Client: The target is a type II toxin-antitoxin RelE/ParE family toxin from Legionella gresilensis: MNDINKLITVVETAEFIKQASKFMSDETRREFIDYIAASPCSGDLITGTGGVRKVRWASDPAKGKSGGSRVIYFYHNDNMPLFLFTAYSKATRENISQSERNALKMVVKQLVDIYRSDNND

The starting design is a 71-residue minibinder: GLTLEELKNMYKMKFIALFLDLFFAILGASETGDEAEREKKIKEYMKEMEKEQKKLTKEFKKEYKEAKKAQ

Computed backbone of the complex, before any changes:
Amino acid sequence: MNDINKLITVVETAEFIKQASKFMSDETRREFIDYIAASPCSGDLITGTGGVRKVRWASDPAKGKSGGSRVIYFYHNDNMPLFLFTAYSKATRENISQSERNALKMVVKQLVDIYRSDNND
Amino acid sequence: GLTLEELKNMYKMKFIALFLDLFFAILGASETGDEAEREKKIKEYMKEMEKEQKKLTKEFKKEYKEAKKAQ
């Protein structure tokens, strides 16, 4: 059951849609969503964030972007949605500090708690 | 009026929006100032999040209690 029919819900935040539209076609974005839903752990874990990951994806050359883009997403487990938080070009963001990672961890814990409560209704 | 299930879902969405706003504020702060300035902003954002979280929790409990009485 889990191996055959497990479907991961992917939630596109408004920020992800806004940022991704700058350098992804709708087709490229849809291909990414299919990929990450099938391979939720494929992105590099941002250490200390409790499950926030980054993954490279193709940019649409027609939009004047080369060298790819990065998608920031959160995946905890199959009992809650995978959240697409944002996308950016590699030139925009280099490092996330330990303080920033600690803060993100506290935020994503709140998201996990929301879905944990729904399961215990 | 709202059903109890609609009310629960409405506040779930409000909490998710609050946490996403904070997530994006933290990421945006990394593009401003040096690390000390970014840490100060993050601390302020976390305090504001705590205040809003408490406010939303109190509002939800009040509205849920009233909706349950009316149902």

What is the site like?

Consultant: Each effect comes from comparing predicted interfaces, so structures and outcomes alike are computed, not measured. The binder's first helix lays nonpolar side chains against target Phe85, on a strand, and a target helix bearing Leu104, Val107, Leu111 and Ile114. Its second helix meets target Glu100, Met106 and Gln110.

Client: What does the first trial, asparagine in place of Arg38, do to affinity?

Consultant: Nothing meaningful is predicted, so the starting design remains our template, the best so far. This second-helix position loses its salt bridge to target Glu100, while binder Phe15 gains contact with target Ile114. The bridge seems dispensable.

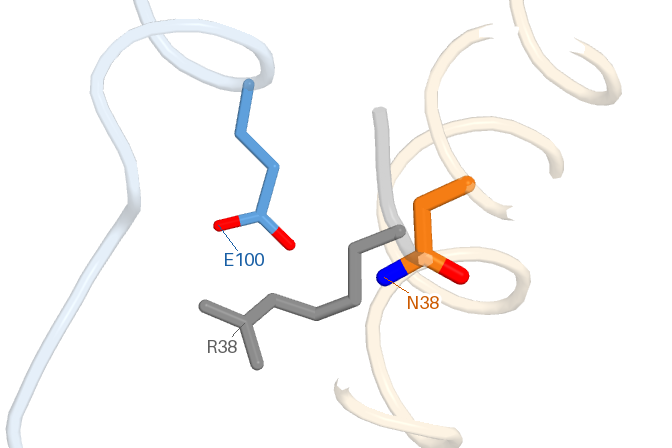
Asparagine in place of Arg38 near target Glu100, with the old side chain gray, the new one orange and the target blue. Dashes in these pictures mark polar contacts in a single prediction; a bond that most other predictions lack is treated as absent in the text.

Client: With tyrosine in place of Phe23 and lysine in place of Glu39, does it bind more or less avidly?

Consultant: Far less avidly, by prediction. Binder Phe23 sits among target Val52, Phe85, Leu104, Val107 and Val108, and binder Glu39 touches target Ser99. The variant has no reliable placement. Burying a hydroxyl may be costly, but the charge reversal could also contribute.

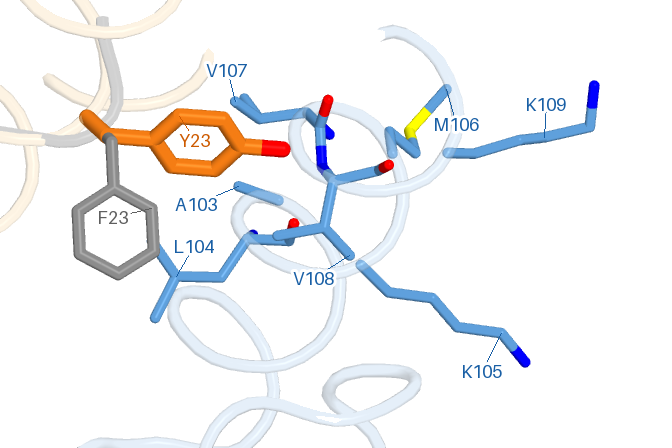
Tyrosine in place of Phe23, overlaid on the earlier pose, near target Leu104, Val107 and Val108.

Client: Is the variant with isoleucine in place of Phe24 stronger or weaker than the template?

Consultant: Much stronger as modelled, and it becomes the template. The first-helix ring touches target Thr13, Glu15 and Phe85; isoleucine keeps only Glu15. A smaller side chain may suit this partly polar spot, though the contacts alone don't explain the gain.

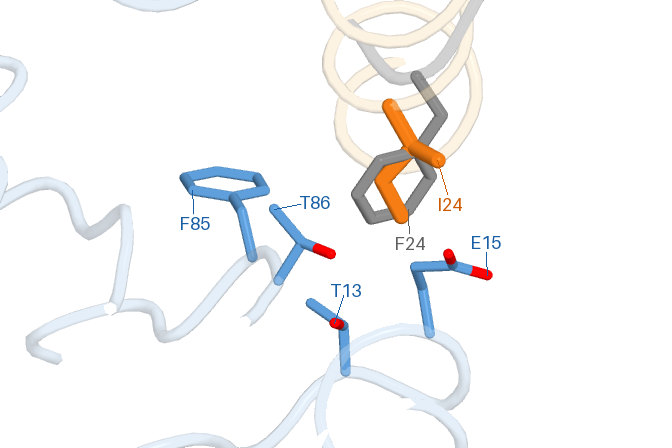
Isoleucine in place of Phe24, with target Thr13, Glu15 and Phe85.

Client: Give me a call on asparagine in place of Lys8 with valine in place of Phe15: keep, cut or indifferent?

Consultant: Cut; predicted binding worsens sharply. The original first-helix residues only graze target Asp121 and Ile114, respectively, yet the variant cannot be placed with confidence. Such light contacts leave the loss unexplained.

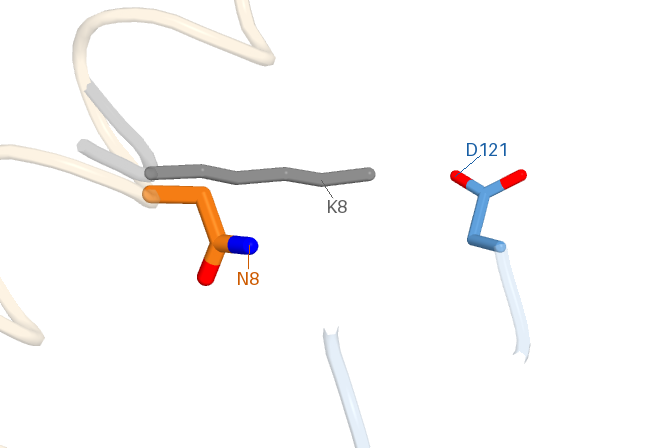
Asparagine in place of Lys8, overlaid on the earlier pose, near target Asp121.

Client: What do aspartate in place of Leu20 and phenylalanine in place of Met46 do to affinity?

Consultant: They greatly lower the computed affinity. Binder Leu20 rests on target Thr13, Phe83, Phe85 and Leu111, whereas aspartate merely brushes Thr13 and Ala14. The new ring adds target Ala103 and Val107 to methionine's contact with Met106, while binder Phe23 loses target Val52 and Leu104. Charge on a nonpolar patch is a plausible cause, but neither change is isolated.

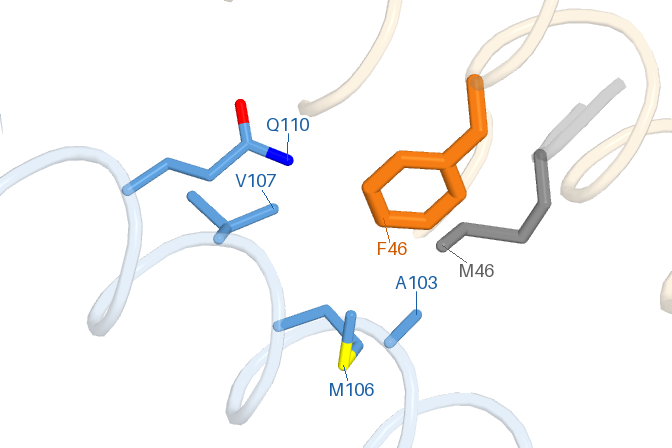
Phenylalanine in place of Met46, with target Ala103, Met106 and Val107.

Client: With aspartate in place of Glu31, is binding more or less avid?

Consultant: Less avid, the prediction suggests. Binder Glu31 has no stable partner in this template, while the shorter aspartate forms a salt bridge with target Arg93. That doesn't explain the decline, but it shows that an added bridge need not help.

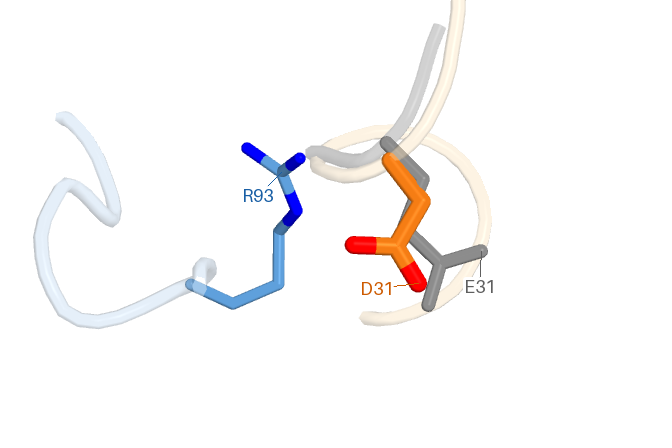
Aspartate in place of Glu31, with target Arg93.

Client: Does tyrosine in place of Ile16, together with aspartate in place of Glu31, make a stronger or weaker binder?

Consultant: A far weaker one is predicted. Binder Ile16 nestles among target Phe83, Leu111, Ile114 and Tyr115, and the variant finds no dependable pose. Aspartate alone costs less, so tyrosine probably adds harm, perhaps through crowding.

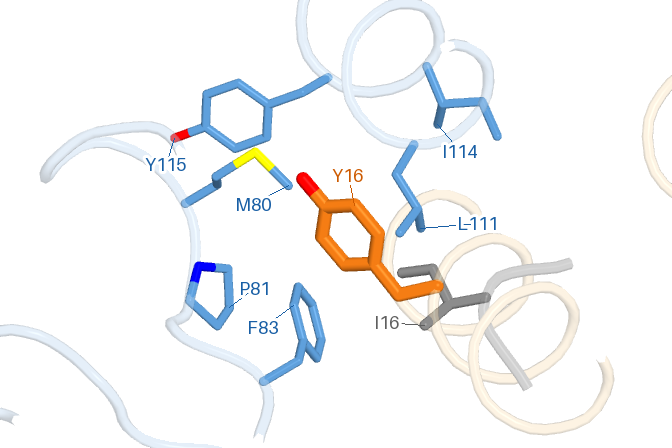
Tyrosine in place of Ile16, with target Phe83, Leu111, Ile114 and Tyr115.

Client: Keep or cut valine in place of Ile26 with asparagine in place of Leu27?

Consultant: Cut; modelled binding is much worse. On the first helix, Ile26 lies against target Glu100, Ala103 and Leu104, while Leu27 skims target Ile72, Thr86, Ile96 and Leu104. The variant's placement is uncertain. Both changes remove nonpolar surface, and either could be responsible.

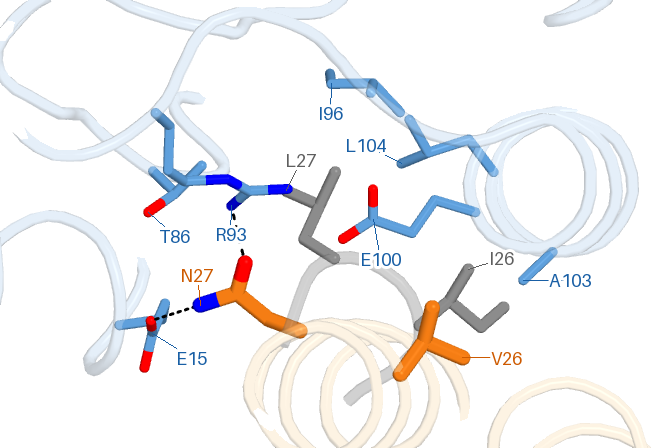
Valine in place of Ile26 and asparagine in place of Leu27, with target Ile96, Glu100, Ala103 and Leu104.

Client: How does tyrosine in place of Leu20 affect affinity?

Consultant: Expected affinity falls steeply. Leucine fits against target Phe83, Phe85 and Leu111, whereas tyrosine yields no trustworthy arrangement. Its ring may be too large, or its hydroxyl too polar, for that patch.

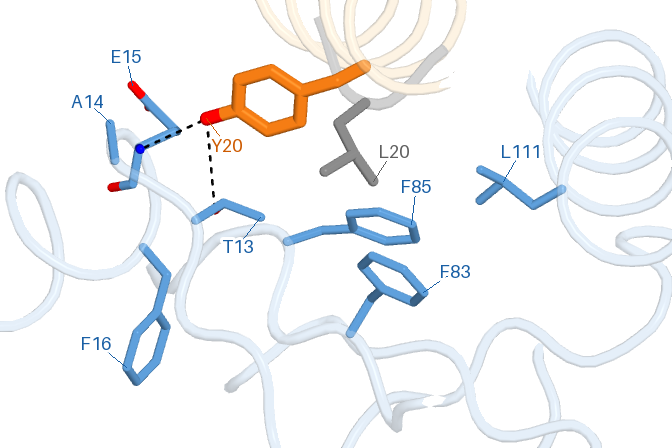
Tyrosine in place of Leu20, with target Thr13, Phe83, Phe85 and Leu111.

Client: And with asparagine in place of Leu20, more avid or less?

Consultant: Far less, as computed. Asparagine hydrogen-bonds to target Thr13 but gives up Phe83, Phe85 and Leu111. New contacts elsewhere, including binder Phe19 with target Val107, don't compensate. Since asparagine is close to leucine in size, polarity is the likely problem.

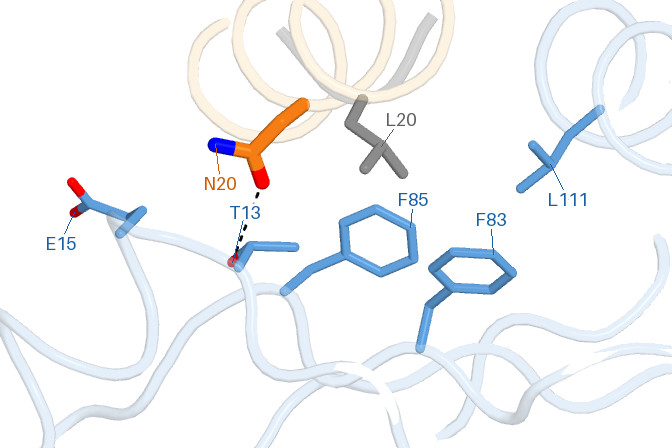
Asparagine in place of Leu20, with target Thr13, Phe83, Phe85 and Leu111.

Client: Stronger or weaker with tryptophan in place of Ile26?

Consultant: Much weaker, by prediction. Isoleucine's fit against target Glu100, Ala103 and Leu104 gives way to an unresolved pose. The bulky indole probably lacks room against that helix.

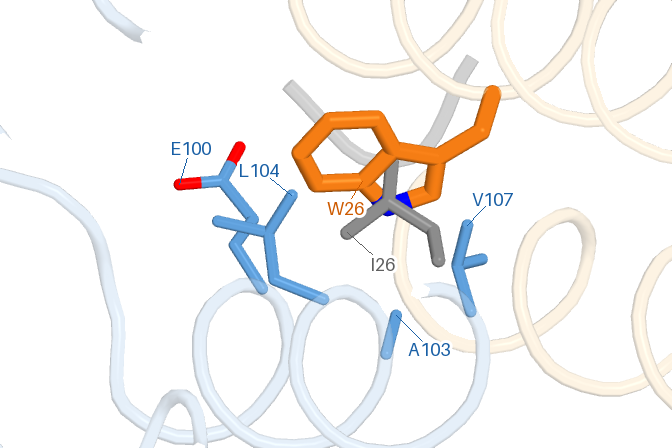
Tryptophan in place of Ile26, with target Glu100, Ala103 and Leu104.

Client: Your call on valine in place of Ile42?

Consultant: Keep; predicted binding improves, making this the template. Both side chains touch target Glu100 from the second helix, and binder Met46 now reaches target Ala103. Trimming one carbon may let the helix settle closer.

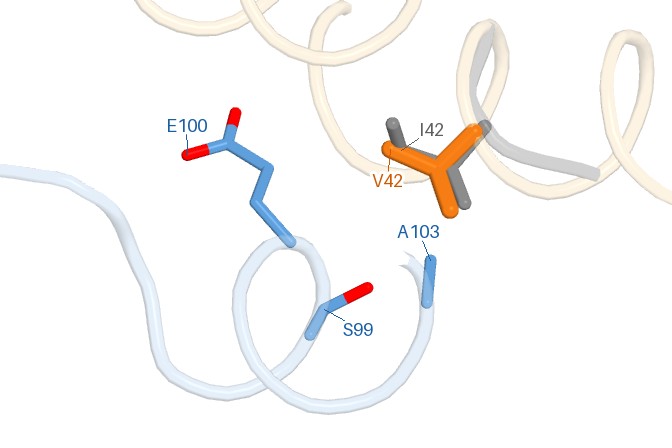
Valine in place of Ile42, with target Ser99, Glu100 and Ala103.

Client: What happens to affinity with arginine in place of Lys8 and tyrosine in place of Phe23?

Consultant: It drops sharply in the prediction. In the template, binder Lys8 pairs with target Asp121 and binder Phe23 fills the pocket around target Phe85 and Leu104. The variant has no convincing placement. Both trials with this tyrosine fare badly, which casts suspicion on its hydroxyl without isolating it.

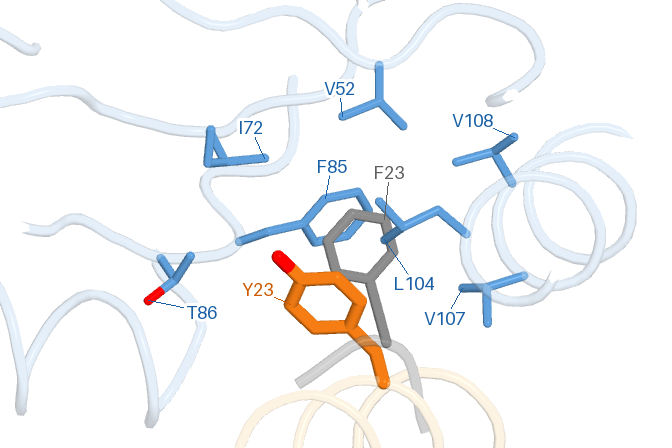
Tyrosine in place of Phe23, with target Val52, Ile72, Phe85 and Leu104.

Client: With alanine in place of Phe23 and leucine in place of Ala29, does it bind more or less avidly?

Consultant: More avidly, as modelled, and both changes enter the template. Alanine retains only target Phe85 from the ring's pocket, while leucine firms up a faint contact with target Glu100. Binder Ile24 and Leu27 gain target Phe85, and the latter also gains target Leu104. Neighbors may be compensating for the missing ring, but neither change can be credited alone.

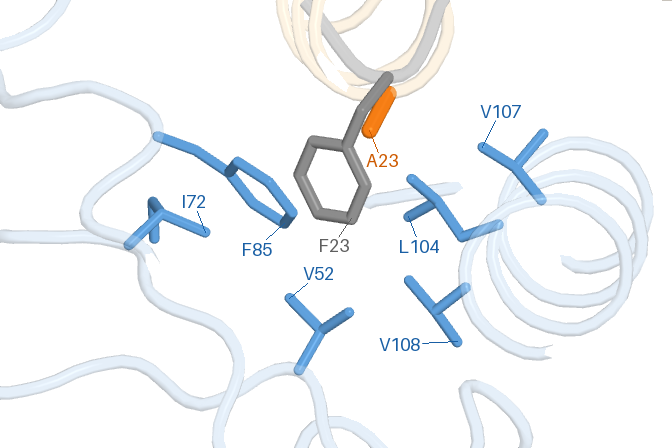
Alanine in place of Phe23, with target Val52, Ile72, Phe85 and Leu104.

Client: Is the binder stronger or weaker with isoleucine in place of Ala23?

Consultant: Neither; predicted binding is equivalent, so alanine stays. Isoleucine adds target Leu104 and Val107 to Phe85, and binder Phe19 and Met49 gain target Val107, but binder Leu20 loses target Leu111. Filling this pocket further seems unnecessary.

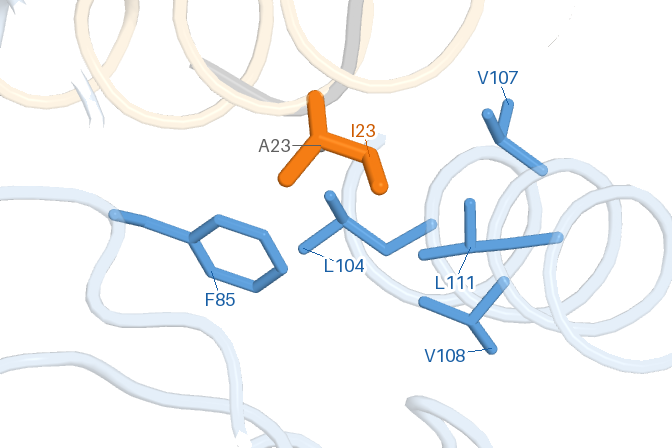
Isoleucine in place of Ala23, with target Phe85, Leu104 and Val107.

Client: Keep, cut or indifferent on aspartate in place of Glu39?

Consultant: Indifferent; computed binding is flat and the template stands. A glancing contact with target Ser99 becomes a hydrogen bond, which may gain little where water competes for both partners.

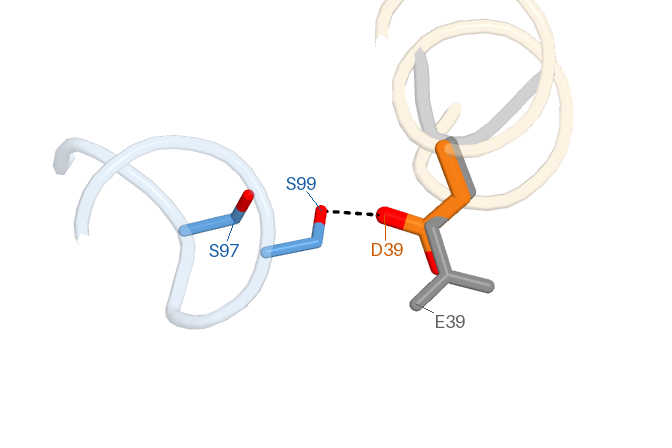
Aspartate in place of Glu39, with target Ser97 and Ser99.

Client: What does alanine in place of Leu20 do to affinity?

Consultant: Predicted affinity holds steady, and leucine stays. Its contacts with target Phe83, Phe85 and Leu111 shrink to a light touch on Phe85. This position appears to tolerate lost bulk better than polarity or a large ring, though those trials used an earlier template.

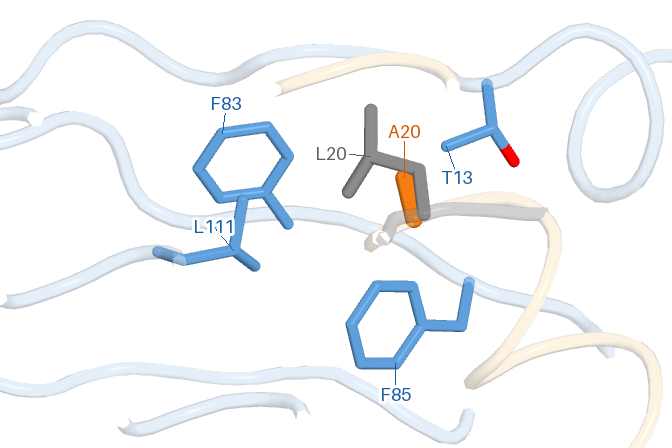
Alanine in place of Leu20, with target Phe83, Phe85 and Leu111.

Client: Which design is best overall?

Consultant: The predictions favor this one: GLTLEELKNMYKMKFIALFLDLAIAILGLSETGDEAEREKKVKEYMKEMEKEQKKLTKEFKKEYKEAKKAQ

It carries alanine in place of Phe23, isoleucine in place of Phe24, leucine in place of Ala29 and valine in place of Ile42. Its interface is confidently modelled, and its predicted binding is far better than the starting design's.

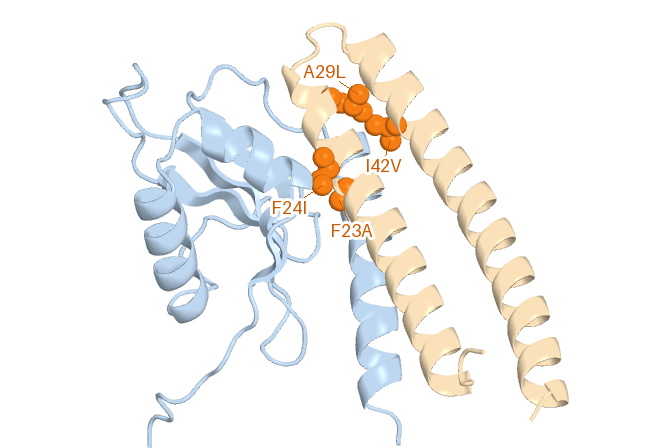
The final complex, with the target pale blue, the binder pale orange and side chains that differ from the start as orange spheres.

Client: So what does this target want from a binder?

Consultant: The predictions favor a nonpolar first-helix face. Binder Ile16, Phe19 and Leu20 cover the area around target Leu111, while binder Ile24, Ile26 and Leu27 span target Phe85 and Leu104. From the second helix, Val42 and Met46 meet target Glu100 and Met106. Around this core, binder Lys12, Glu31 and Arg38 form salt bridges with target Asp118, Arg93 and Glu100, respectively, although the last looks dispensable in the starting design.

On the binder, they favor modest aliphatic side chains: isoleucine at 24, valine at 42, leucine or alanine at 20, and alanine or isoleucine at 23 alongside leucine at 29. They argue against polar residues or tyrosine at 20, tryptophan at 26 and aspartate at 31, and less certainly against tyrosine at 16 or 23. A comfortable nonpolar fit appears to matter more than extra bulk or an added hydrogen bond.